# Fitting a helical minibinder to a PTS EIIB domain

The starting design is an 83-residue minibinder that rests its second and third helices, and the loop between them, against a patch of strands and loops on its target. That target is a PTS EIIB type-1 domain-containing protein from Pasteurellaceae, possibly just one domain of it.

Target sequence: MADINKILEALGNKENIKQVEACLTRLRVVLHNNRLLNKSMLKKLGAVDVVKVADTQQIIFGTKSAQYRDEIKALL

Starting design: SLPRRLFREYLRLATKLMRKLRADPNGGKLLREVQREVADMRESYRSYRAGDITESGFEALAVFAIDYLLMAIAQVEAAEAAQ

Folding the sequences together gives this model.
Amino acid sequence: MADINKILEALGNKENIKQVEACLTRLRVVLHNNRLLNKSMLKKLGAVDVVKVADTQQIIFGTKSAQYRDEIKALL
Amino acid sequence: SLPRRLFREYLRLATKLMRKLRADPNGGKLLREVQREVADMRESYRSYRAGDITESGFEALAVFAIDYLLMAIAQVEAAEAAQ
Repeated sequence: MADINKILEALGNKENIKQVEACLTRLRVVLHNNRLLNKSMLKKLGAVDVVKVADTQQIIFGTKSAQYRDEIKALL
Repeated sequence: SLPRRLFREYLRLATKLMRKLRADPNGGKLLREVQREVADMRESYRSYRAGDITESGFEALAVFAIDYLLMAIAQVEAAEAAQ
């Protein structure tokens, strides 16, 4: 499991997060400023890929996604 | 096209898993999670069709979701065979 603080940094810190949810395969985030997303760092942290779908960043963390969502929500 | 074939295969496998989970007294939580994943994948396919994500972006989402469904179905089938 990656350090959630490093995941937050790759998302532009908690202040940059408008919304976070998860499904079985993806962490889904809406960011205030998409330019702060560090895709390379998310991949180093275990994401298979990062795909933007409409206004939502879809981070393929697999089944860890729900745990990461809960950890992020606890820090918001 | 490959995105269309992947999306159809995803839906086929998701339907199979959901049928098994509806029959399982303990399957309700995972059933709701799979239903949410299906809604998300339908949205992703619409976005691909609209030109809002690339073919390779959709393929990454779909392939990973299919691999999860194959593993989940295999686990359920193994549990059925052990009864």

On the binder's second helix, Leu30 and Glu33 touch the target's Leu24, and Glu37 hydrogen-bonds to the target loop carrying Leu24 and Thr25. Farther along, Asp40 forms a salt bridge with the target's Arg28, and Ser44 hydrogen-bonds to the target's Arg26. The binder's connecting loop contributes Ile53, while its third helix lays Ala60, Leu61, Phe64 and Tyr68 across a largely nonpolar surface.

All structures and outcomes here are computed, and none has been checked by experiment.

## The connecting loop and the third helix

The first trial, I53V, shortens the binder's Ile53, which leans on the target's Val53. Is this an improvement? Yes, predicted binding improves greatly, and the edit is carried forward. The valine keeps the same partner, while the neighbouring binder residue Asp52 settles against the target's Ala54 and forms a hydrogen bond between the backbones. Binder Glu37 loses its bond to the backbone of target Leu24. The smaller side chain may let the loop sit closer.

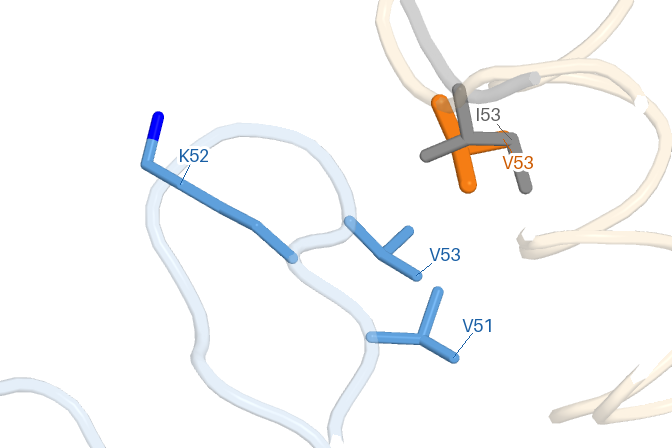
I53V beside target Val51, Lys52 and Val53, with the old side chain in gray, the new one in orange and target residues in blue. In every panel, a dashed line is a polar contact in that particular model; a bond that most other predictions lack is treated as absent in the text.

In the best design so far, Tyr68 lies against the target's Leu24 and Thr63. Should we expect Y68R to boost binding? No, expect a steep decline. The arginine touches the target's Thr25 instead, and the loop's contact with target Ala54 disappears. A new salt bridge from binder Glu43 to target Arg28 does not compensate. A flexible, charged chain is probably a poor substitute for a broad ring here.

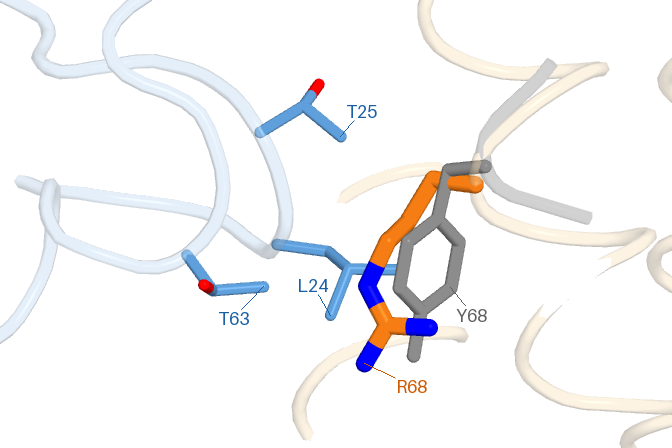
Y68R with target Leu24, Thr25 and Thr63.

The next trial combines V53L, L61V and Y68L. Binder Val53 touches the target's Val53, Leu61 sits among the target's Arg26, Val51 and Ile60, and Tyr68 meets the target's Leu24 and Thr63. Would this be a stronger or a weaker candidate? Much weaker, the prediction suggests. No reliable bound arrangement emerges. Every new side chain is hydrophobic, so shape may be the trouble, but no single edit can be blamed.

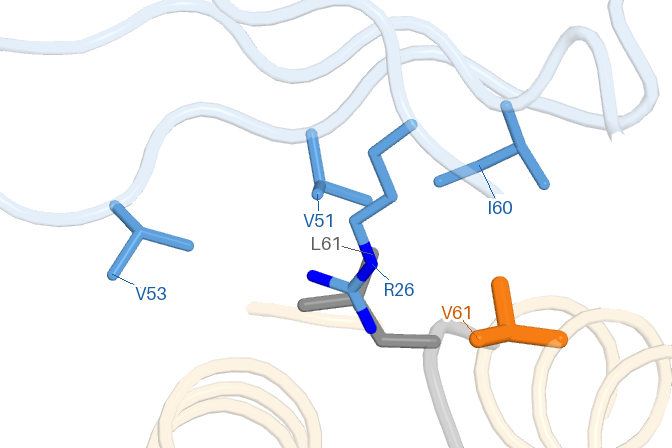
L61V with target Arg26, Val51, Val53 and Ile60.

## Facing the target's Leu24 loop

E37M replaces the binder glutamate that touches target Leu24 and Thr25 and hydrogen-bonds to the latter. How does it look for binding? Poor, as predicted binding deteriorates. Methionine still reaches the target's Leu24 but lets go of Thr25, and the contact with target Ala54 goes too. The likely cost is the carboxylate, a good acceptor for this target loop's hydrogen bonds.

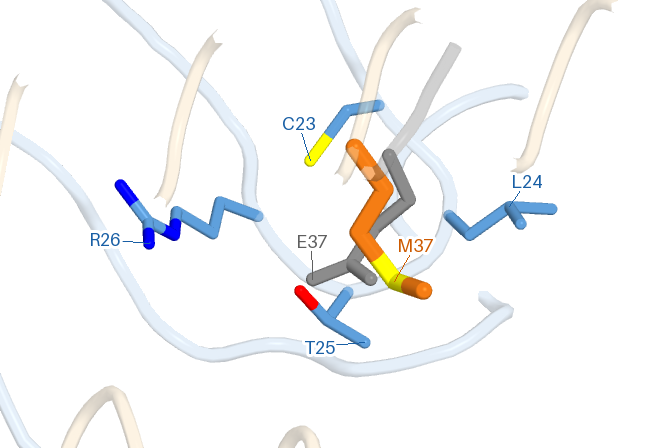
E37M with target Cys23, Leu24, Thr25 and Arg26.

Binder Val34 only grazes the target's Leu24. Does V34Y leave binding intact? No, it is predicted to impair binding severely. The tyrosine makes fuller contact with that leucine, and binder Glu37 gains a salt bridge to target Arg26. However, the bonds from binder Ser44 to target Arg26 and from binder Asp52 to target Ala54 are lost. The added bulk may shift how the whole binder sits.

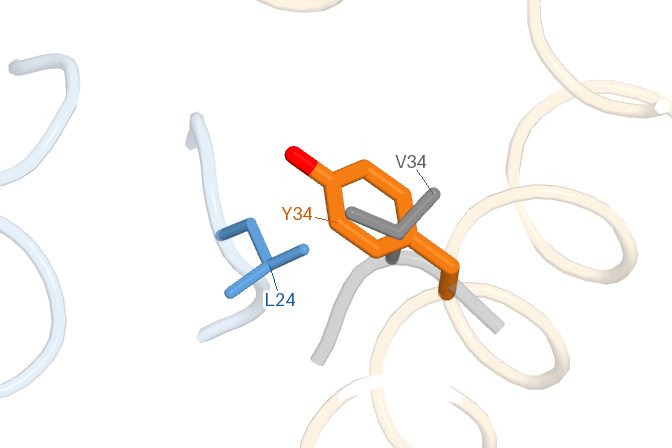
V34Y beside target Leu24.

## Over the target's strands

L61Y puts an aromatic ring where the binder's leucine nestles among target Arg26, Val51 and Ile60. Does it represent an improvement? No, the prediction is a large regression. The variant cannot be placed on the target with any certainty. A plausible reading is that the rigid ring is too big for the space.

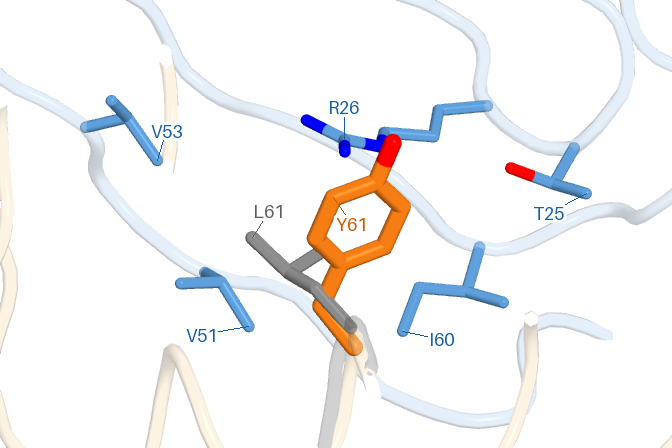
L61Y laid onto the earlier design's pose, with target Thr25, Arg26, Val51, Val53 and Ile60.

L61M offers those same partners of Leu61 a flexible, unbranched chain. Should we expect a boost? No, expect a decline. Methionine keeps the leucine's contacts and extends to the target's Val53 and Gln58, but binder Ser44 and Asp52 lose their hydrogen bonds to the target. Touching more residues need not mean fitting better, and leucine's compact shape seems to suit this spot.

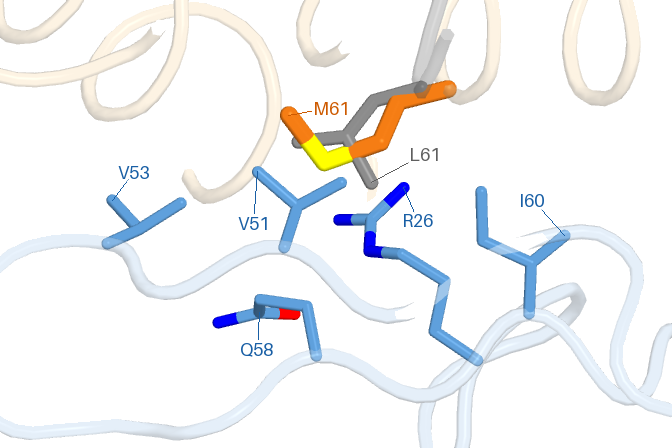
L61M with target Arg26, Val51, Val53, Gln58 and Ile60.

## Along the second helix

E33F, E37N and Y68S come together. Beforehand, binder Glu33 brushes target Leu24, Glu37 touches that leucine and bonds to target Thr25, and Tyr68 covers target Leu24 and Thr63. Is this candidate stronger or weaker? Far weaker, by prediction. The asparagine meets target Cys23 and Leu24 without a hydrogen bond, while the phenylalanine and serine hardly reach the target. Binder Ala60 also parts from target Asp49. Losing both a polar anchor and a ring could explain the result, though their shares cannot be separated.

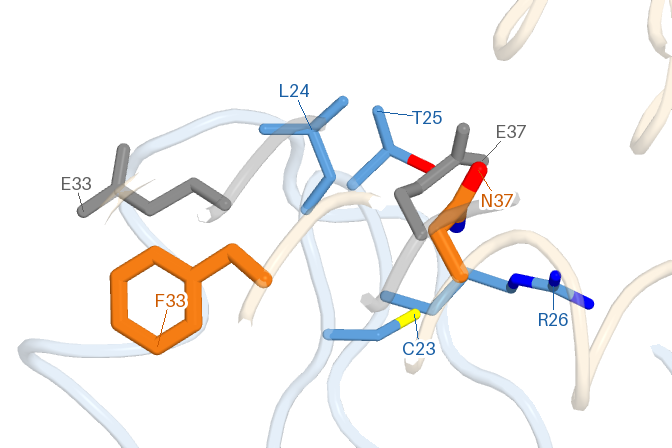
E37N and E33F with target Cys23, Leu24, Thr25 and Arg26.

E37V exchanges the same glutamate, with its bond to target Thr25, for a short, branched side chain. How does that look? Very poor, with a sharp fall in predicted binding. No dependable complex forms in the model. Valine's side chain cannot hydrogen-bond and is ill suited to helices, and either may matter.

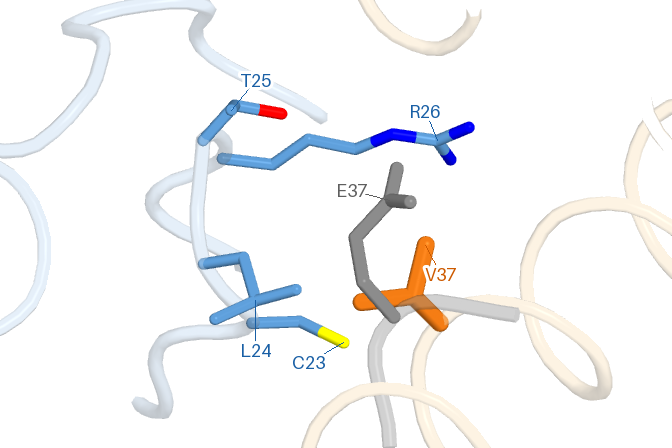
E37V with target Cys23, Leu24, Thr25 and Arg26.

Another trial joins L30F, E37D and D40N. In the best design so far, Leu30 has no consistent partner, Glu37 holds target Leu24 and Thr25, and Asp40 touches target Cys23. Does the combination leave binding intact? Yes, and it improves predicted binding, so all three edits are carried forward.

Binder Asp37 hydrogen-bonds to the backbone of target Leu24 and forms a salt bridge with target Arg26. Binder Asn40 touches the target's Cys23 and Arg28 and bonds to its Arg26 and Gln58, while binder Phe30 just skims target Leu24. Binder Ser44 trades its bond to target Arg26 for contact with target Val53. The rearranged polar network may be responsible, but no edit is isolated. The contact with target Ala54 vanishes here too, so its loss alone is unlikely to explain the earlier declines.

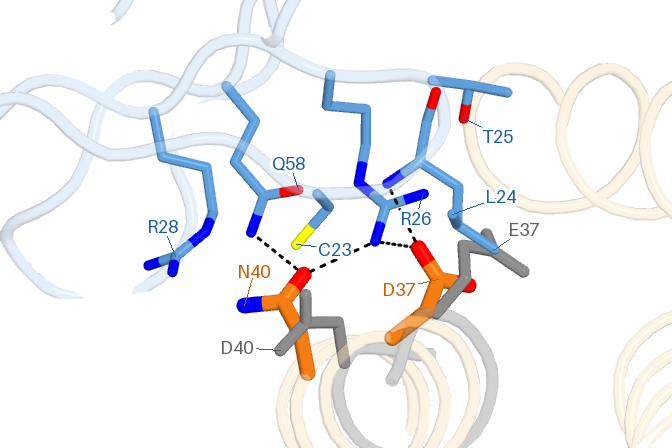
E37D and D40N with target Cys23, Leu24, Thr25, Arg26, Arg28 and Gln58.

## The third helix and the rim

Binder Phe64 rests on the target's Val48 and Ile60. Is F64V an improvement? Yes, modelled binding improves, and this becomes the best design so far. Valine keeps both partners and adds target Thr25, while binder Glu43 comes into contact with target Val53. The smaller hydrophobic group may let the helix settle more snugly.

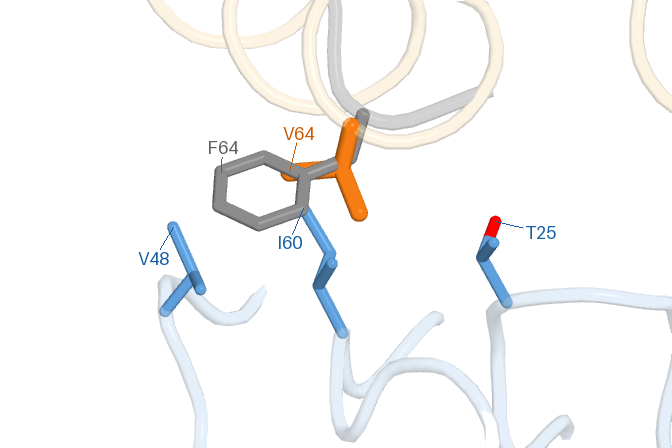
F64V with target Thr25, Val48 and Ile60.

Binder Glu59, on the same helix, makes no lasting contact with the target. Should we expect E59I to boost binding? No, expect essentially no change, and the edit is not kept. Isoleucine finds no partner either, which probably explains why such different chemistry matters so little.

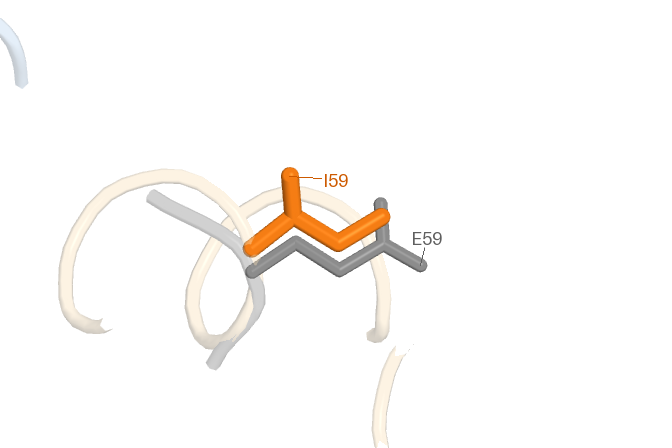
E59I, with no target residue close enough to be drawn.

On the binder's second helix, Arg36 also lacks a regular target partner. Would R36Y make a stronger or a weaker candidate? Neither, as the two are predicted to be about equivalent, and arginine stays. The tyrosine does lie against target Cys23 and hydrogen-bond to target Arg28. The contacts do not explain why this brings no gain.

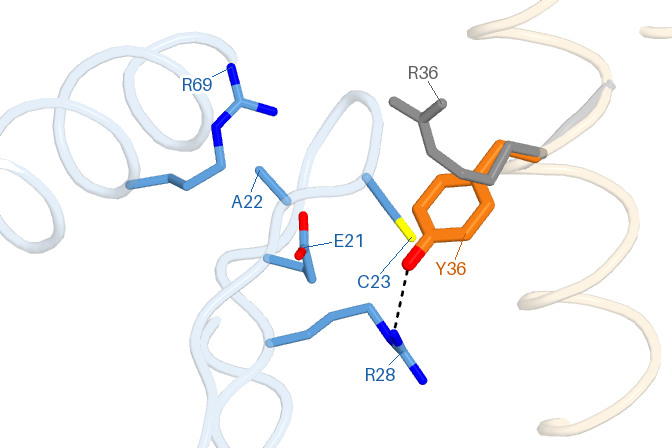
R36Y with target Glu21, Ala22, Cys23, Arg28 and Arg69.

## Around the target's Thr25 and Arg26

Y68F removes the hydroxyl from binder Tyr68, which now touches target Leu24, Thr25 and Thr63. How does it look? Unremarkable, with predicted binding about unchanged, so tyrosine is retained. Phenylalanine keeps the same partners. Taken with the arginine result, this suggests that the ring does the work and the hydroxyl is dispensable.

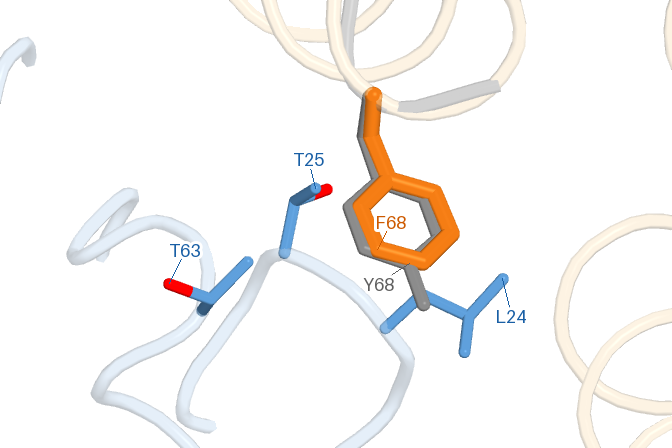
Y68F with target Leu24, Thr25 and Thr63.

L61R replaces the binder leucine still seated among target Arg26, Val51 and Ile60. Does it leave binding intact? No, computed binding suffers badly. The model finds no convincing placement for the binder. Arginine would probably push a long, positive side chain into nonpolar surroundings, next to the target's own positive Arg26.

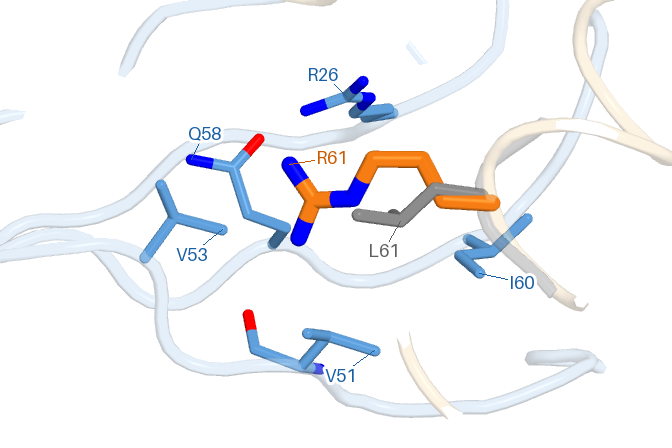
L61R laid onto the earlier design's pose, with target Arg26, Val51, Val53, Gln58 and Ile60.

Binder Asp37 touches the target's Leu24 and hydrogen-bonds to its backbone. Does D37L represent an improvement? No, it is a large predicted regression. The binder's position becomes uncertain, leaving no contacts to inspect. Leucine's side chain cannot make that hydrogen bond, so it may cover a polar backbone group without satisfying it.

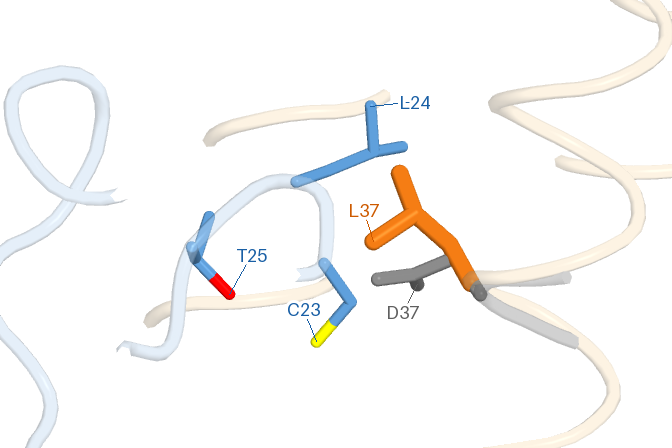
D37L laid onto the earlier design's pose, with target Cys23, Leu24 and Thr25.

## The interface as a whole

The best design overall carries L30F, E37D, D40N, I53V and F64V. It is predicted to bind far better than the start, and its interface is modelled with confidence.

Final design: SLPRRLFREYLRLATKLMRKLRADPNGGKFLREVQRDVANMRESYRSYRAGDVTESGFEALAVVAIDYLLMAIAQVEAAEAAQ

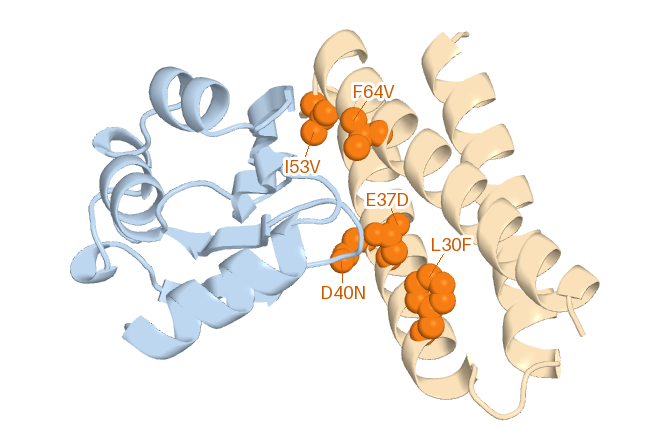
The whole final complex, with the target in pale blue, the binder in pale orange and side chains that differ from the start as orange spheres.

On the binder's second helix, the predictions favor a mostly polar face. Position 37 does best with a carboxylate that can hydrogen-bond to the target loop at Leu24 and Thr25. Aspartate there is favored in company with Asn40 and Phe30, though their separate contributions are unknown. In the final model, binder Asn40 and Glu43 meet the target's Arg28, the latter through a salt bridge, while binder Met41 and Ser44 engage the target's Arg26.

On the loop and third helix, the predictions favor hydrophobic side chains of well-matched size. That means valine at binder position 53 against target Val53, leucine at 61 among target Arg26, Val51 and Ile60, and valine at 64 over target Thr25, Val48 and Ile60. Binder position 68 prefers an aromatic ring, either tyrosine or phenylalanine.

The binder edits to avoid are nonpolar side chains at 37, a bulky ring at 34, arginine at 68, and tyrosine, arginine or even methionine at 61. Positions 36 and 59 tolerate the edits tried, with no predicted gain.